Side-chain substitutions in a minibinder against a DUF1825 protein

The starting design was an 89-residue minibinder of four helices, modelled against a largely helical DUF1825 domain-containing protein, or possibly one domain of it.

Target sequence: MSFFQSELVRGDIQEMIELQQFCFRSAMNFVLLNDERKLDYIDKLELLIEKQKLFHFRIKLSEDPEAKSVLESMKQGIVMLGATPDMTIEEMFDELLEKVVVMRQQLEAKG

Starting design: MDEEERIVEKVERMFKIMIELSDESPESNKGAAAVVKGFFAILFILFFLVEIKNSKDSKRIRRRIIRILEDYDPELEEIAEEMREEERD

The binder's second helix supplied most of the interface, laying hydrophobic side chains from A32 to L49 against the target's helices. Its first helix rested on target M80 and L81, while its third and fourth helices covered the area around target F24, R25 and M28. All structures and binding effects described here came from calculation, not experiment. Each candidate was made by substituting binder residues in the baseline, the best design up to that point, and was compared with it.

Introduced into the starting design, A41I+I42T produced a predicted gain in binding. In the second helix, A41 had only grazed target F24, whereas the larger isoleucine packed against both F24 and Q20. Next door, I42 had lain against target L48, I49 and Q52. Threonine kept I49 and formed a hydrogen bond to Q52, as did the backbone of binder G38. With both a methyl and a hydroxyl group, threonine plausibly suited a site shared by a hydrocarbon side chain and an amide. Either substitution could have supplied the gain, and both entered the baseline.

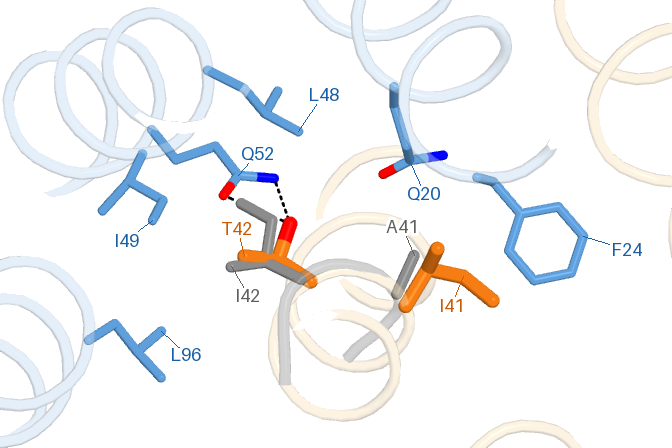
A41I and I42T near target Q20, F24, L48, I49 and Q52, with old side chains in gray, new ones in orange and target residues in blue. Only one of the repeated predictions is pictured each time, with dashes for its possible hydrogen bonds; the discussion ignores those that don't recur across predictions.

The F40A+I66Q candidate probably bound more loosely than the baseline, by prediction. F40, in the second helix, had covered target G77 and L81, and I66, in the third, had packed against target M28. Neither replacement held a steady contact. Removing hydrophobic surface from two sites offered a reasonable explanation, although their shares could not be separated.

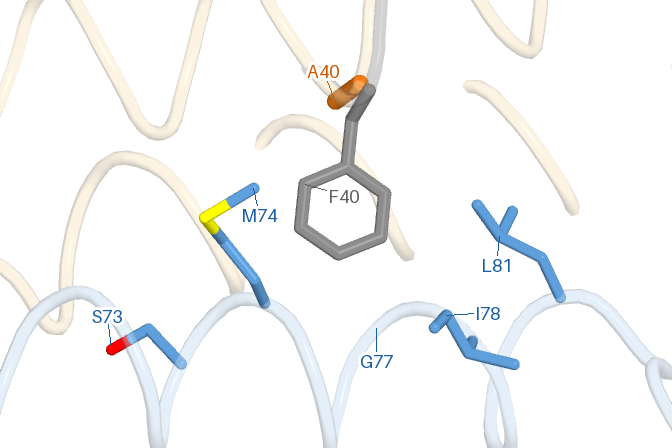
F40A beside target S73, M74, G77, I78 and L81.

F40V+R84D looked about neutral in the model, and the baseline stood. Valine also lost the contacts with target G77 and L81, while position 84, in the fourth helix, had no steady contact with either charge. The ring at position 40 therefore seemed dispensable here. The previous loss might have come from I66Q, or from alanine being a poorer replacement than valine.

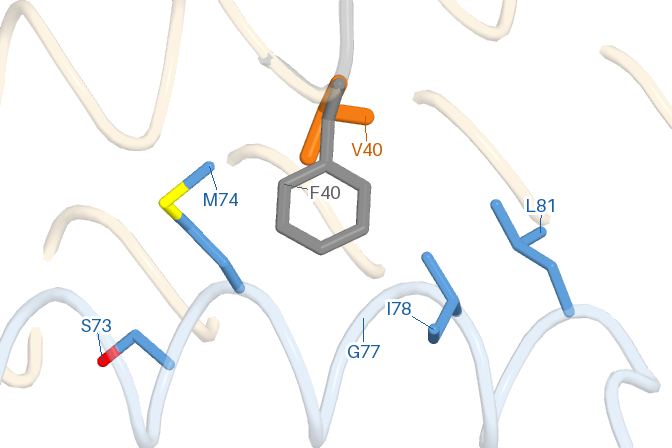
F40V with target S73, M74, G77, I78 and L81.

The predicted affinity of the E5I variant came out behind the baseline. Position 5, early in the first helix, made no lasting contact as either residue. Elsewhere, binder I17 gained target G77 and binder L21 lost target Q76, but these shifts did not clearly explain the result.

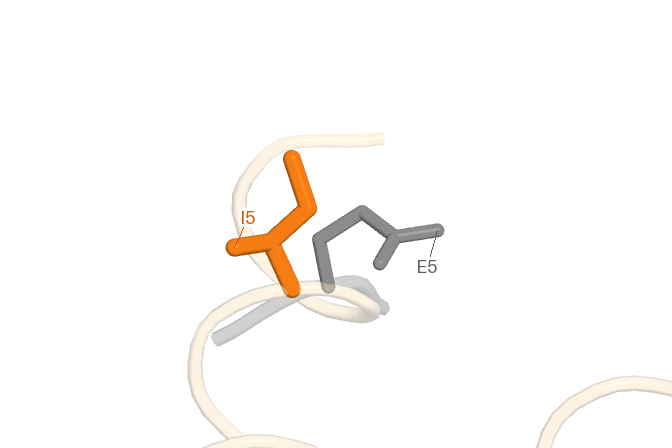
E5I, with no target residue close enough to be drawn.

On prediction, A32F+F40V made binding much weaker. A32, near the start of the second helix, had packed against target F4. Phenylalanine lay against target S69 and V70 instead, and binder V36 lost its own contact with V70. Valine at 40 again gave up target G77 and L81. Since F40V had been tolerated in another pairing, suspicion fell on the bulky ring at 32, which may have crowded a closely fitting site.

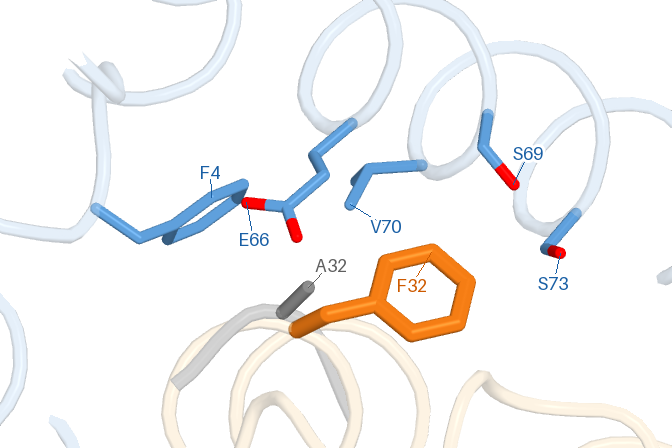
A32F among target F4, E66, S69, V70 and S73.

With V35M+E86R, the binder was expected to bind less tightly. V35, in the second helix, had rested on target I13 and F55. The longer methionine left I13 and reached Q52, F55, I59, V70 and M74. In the fourth helix, arginine met target L32, where E86 had made no steady contact in the baseline. Meanwhile, binder I17 and F40 both lost target L81. The additional reach may thus have disturbed the seating of neighboring residues, though neither substitution was tested alone.

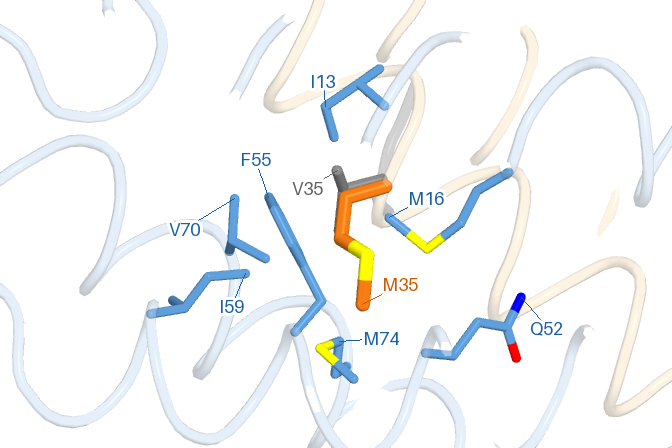
V35M surrounded by target I13, Q52, F55, I59, V70 and M74.

Introducing F15Y produced no net change in predicted binding, so the baseline was retained. F15, in the first helix, had only brushed target F24, and tyrosine made no steady contact. The added hydroxyl apparently mattered little at this edge of the interface.

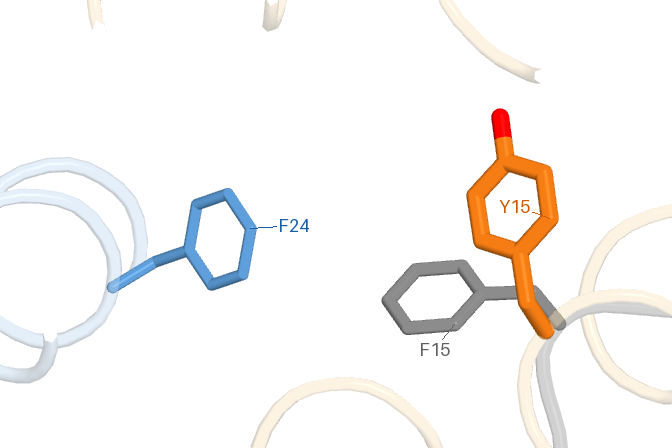
F15Y near target F24.

The A32F+I79W candidate was modelled as probably looser than the baseline. This time phenylalanine kept target F4 while adding S69 and V70. In the fourth helix, I79 had lacked a steady contact in the baseline, whereas tryptophan packed against target F24 and R25 and hydrogen-bonded to the backbone there. These additions did not yield a better design. Both candidates containing A32F had now fallen behind, consistent with limited room at 32, while the separate effect of I79W remained unknown.

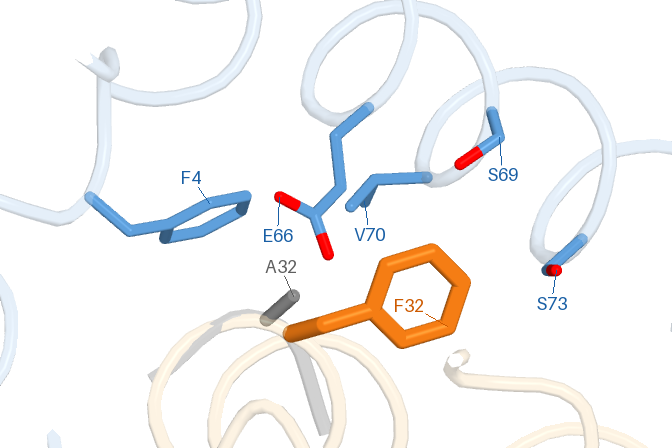
A32F beside target F4, E66, S69, V70 and S73.

L43I looked like an improvement in the model. Both leucine and isoleucine, in the middle of the second helix, packed against target M92 and L96, and the only new contact was between binder L76 and target R25. Isoleucine has the same size as leucine but branches nearer the backbone, so it may have fitted this hydrophobic site more closely, although the contacts alone did not show why. L43I joined A41I and I42T in the baseline.

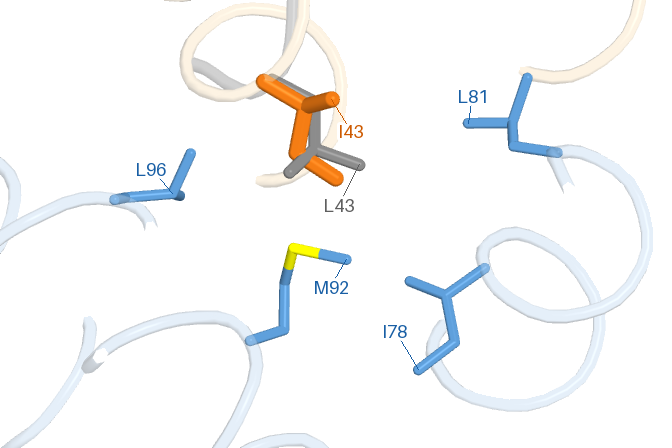
L43I with target I78, L81, M92 and L96.

Set against this new baseline, the computed affinity of A34V+V50S came out behind. Both positions lay in the second helix. Valine at 34 kept alanine's contact with target I17 and added I13, while serine at 50 lost the packing that valine had made against target M103. Binder L76 also lost target R25. A small polar side chain was plausibly a poor partner for methionine, but crowding at 34 could equally have contributed.

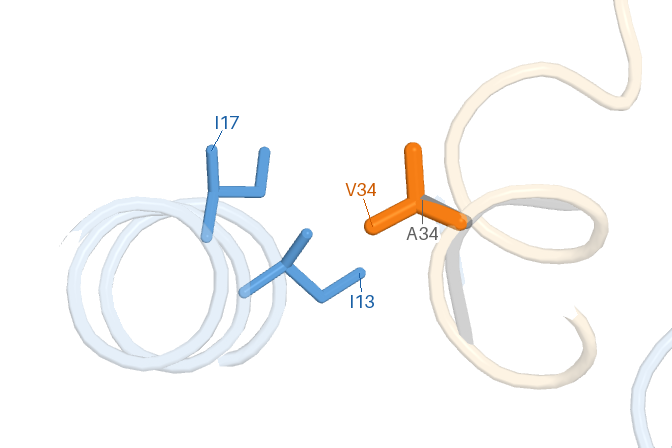
A34V next to target I13 and I17.

According to the prediction, I68V left binding about the same, and it was not retained. Neither side chain at this third-helix position had a steady target contact. A few contacts shifted elsewhere, but removing one carbon away from the interface seemed to matter little.

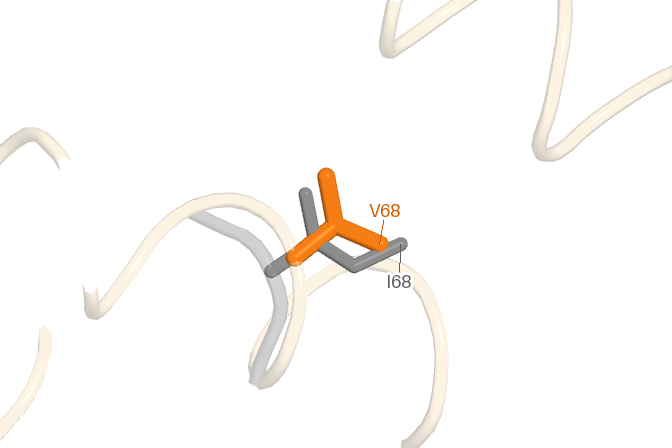
I68V, with no target residue near enough to appear.

With I17L+I43A, the binder was expected to bind far less tightly. In the first helix, leucine at 17 kept target M80 but lost L81. Alanine at 43 touched target L81 and gave up M92 and L96, while nearby binder F39 lost target I78 and I89. Since a change of shape alone at 43 had helped, removing most of that side chain probably left the hydrophobic site underfilled. A contribution from I17L could not be excluded.

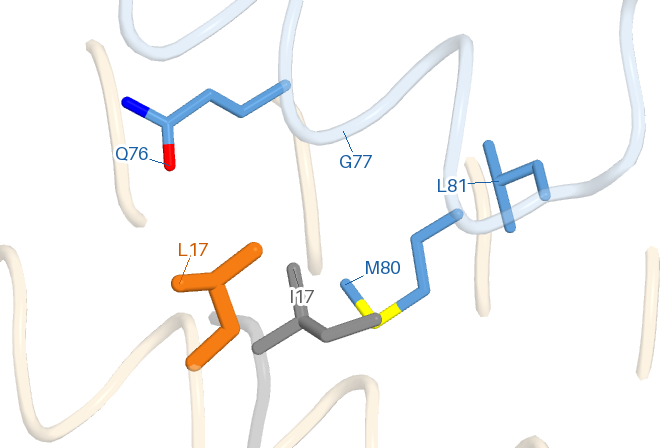
I17L near target Q76, G77, M80 and L81.

Introduced into the baseline, V35A+V36L produced a large predicted loss in binding. Alanine at 35 kept target F55 but no longer reached I13. Leucine at 36 met the same target residues as valine, V70 and S73, despite its greater bulk. Binder A34 also lost target I17. Shrinking one side chain while enlarging its neighbor may have unsettled this stretch of the second helix. Notably, both replacements tried at 35, one longer and one shorter, had lost target I13.

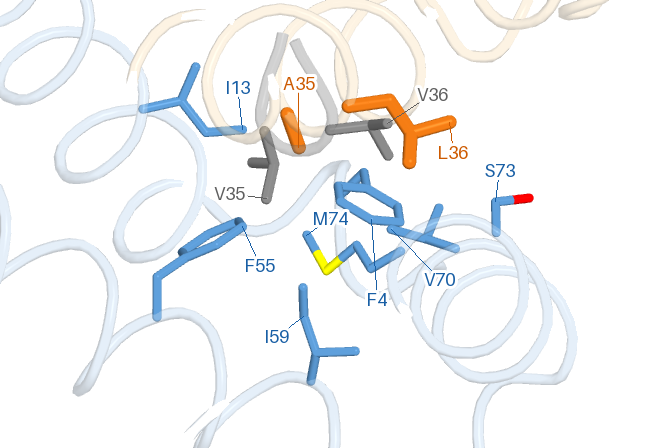
V35A and V36L among target F4, I13, F55, I59, V70, S73 and M74.

The N29L candidate was predicted to be probably looser than the baseline. N29, in the loop before the second helix, had packed against target F4 and E66. Leucine kept only E66, and binder L76 lost target R25. Asparagine's polar amide may have suited a loop beside a glutamate better than a purely hydrophobic side chain did.

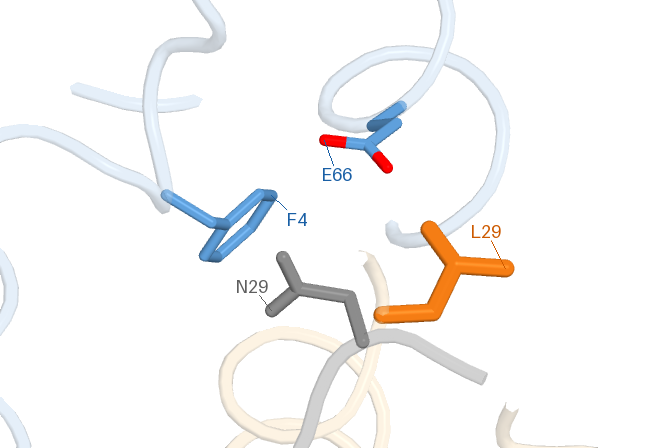
N29L with target F4 and E66.

G31Q+V36Q looked like a step backward in the model. G31, at the start of the second helix, had made only glancing contact with target F4 and I13, and glutamine packed against both as well as R10. At 36, glutamine kept target V70 but lost S73. Binder N29 lost target F4, and binder L21 lost S73 and Q76. The longer polar side chains may have fitted poorly where the helices approached closely, though the two effects could not be distinguished.

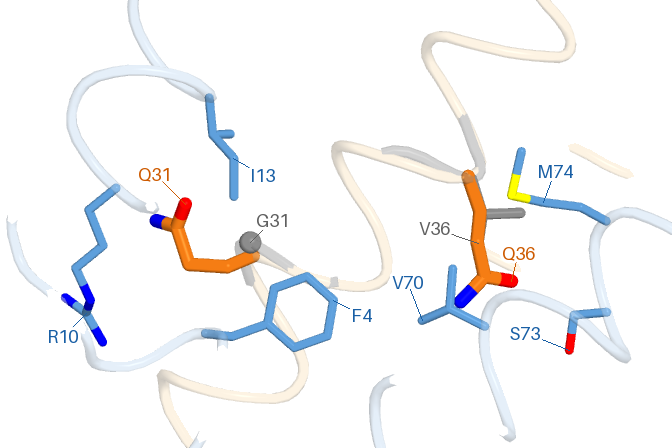
G31Q and V36Q near target F4, R10, I13, V70, S73 and M74.

The predicted affinity of F47R+R67K came out ahead of the baseline. F47, in the second helix, had made no steady contact, whereas arginine hydrogen-bonded to the backbone of target L81. That residue ends a helix, where free carbonyl groups make good partners for a positively charged donor. Binder L21 gained target G77, M80 and L81, although binder M14 lost L81 and F44 lost target M28. Position 67, in the third helix, had no steady contact before or after. F47R was therefore the likelier cause, though it was not isolated, and both substitutions were kept.

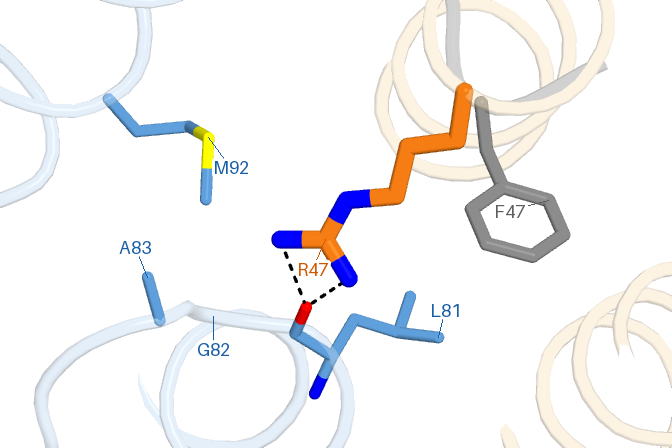
F47R beside target L81, G82, A83 and M92.

The best design overall carried A41I+I42T+L43I+F47R+R67K. It was predicted to bind far better than the starting design, and its interface was modelled with confidence.

Final design: MDEEERIVEKVERMFKIMIELSDESPESNKGAAAVVKGFFITIFILRFLVEIKNSKDSKRIRRRIIKILEDYDPELEEIAEEMREEERD

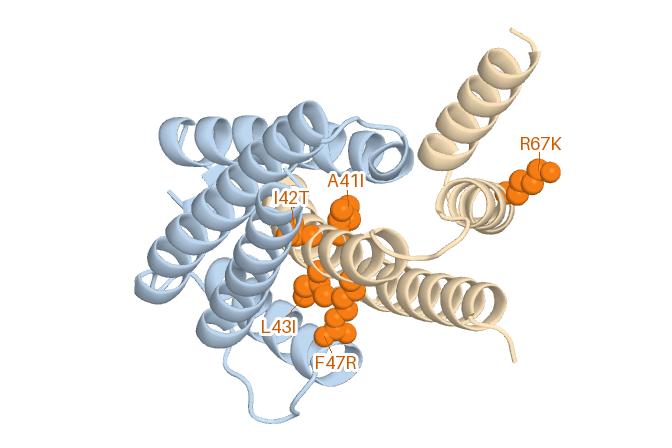
The whole final complex, with the target in pale blue, the binder in pale orange and the side chains that differ from the start as orange spheres.

For this target, the predictions favored an interface carried by a mostly hydrophobic second helix. Binder F39 lay against target M74, I78, M92 and F93, and I45, L46, F48 and L49 extended the packing across target A27, M28, L45 and L96, although none of these binder positions was varied. The clearest preference was for isoleucine at 43, against target M92 and L96. Paired substitutions also supported isoleucine at 41 against target F24, a small hydrogen-bonding side chain at 42 for target Q52, and arginine at 47 for the backbone of target L81.

The predictions further favored keeping asparagine at 29 and, less certainly, small residues at 31, 32 and 34, valines at 35 and 36, and hydrophobic side chains at 17, 50 and 66. They argued against added bulk near the start of the second helix, truncation at 43, and isoleucine at the outlying position 5. Additional contacts were not enough in themselves, since several candidates gained them and still lost predicted affinity.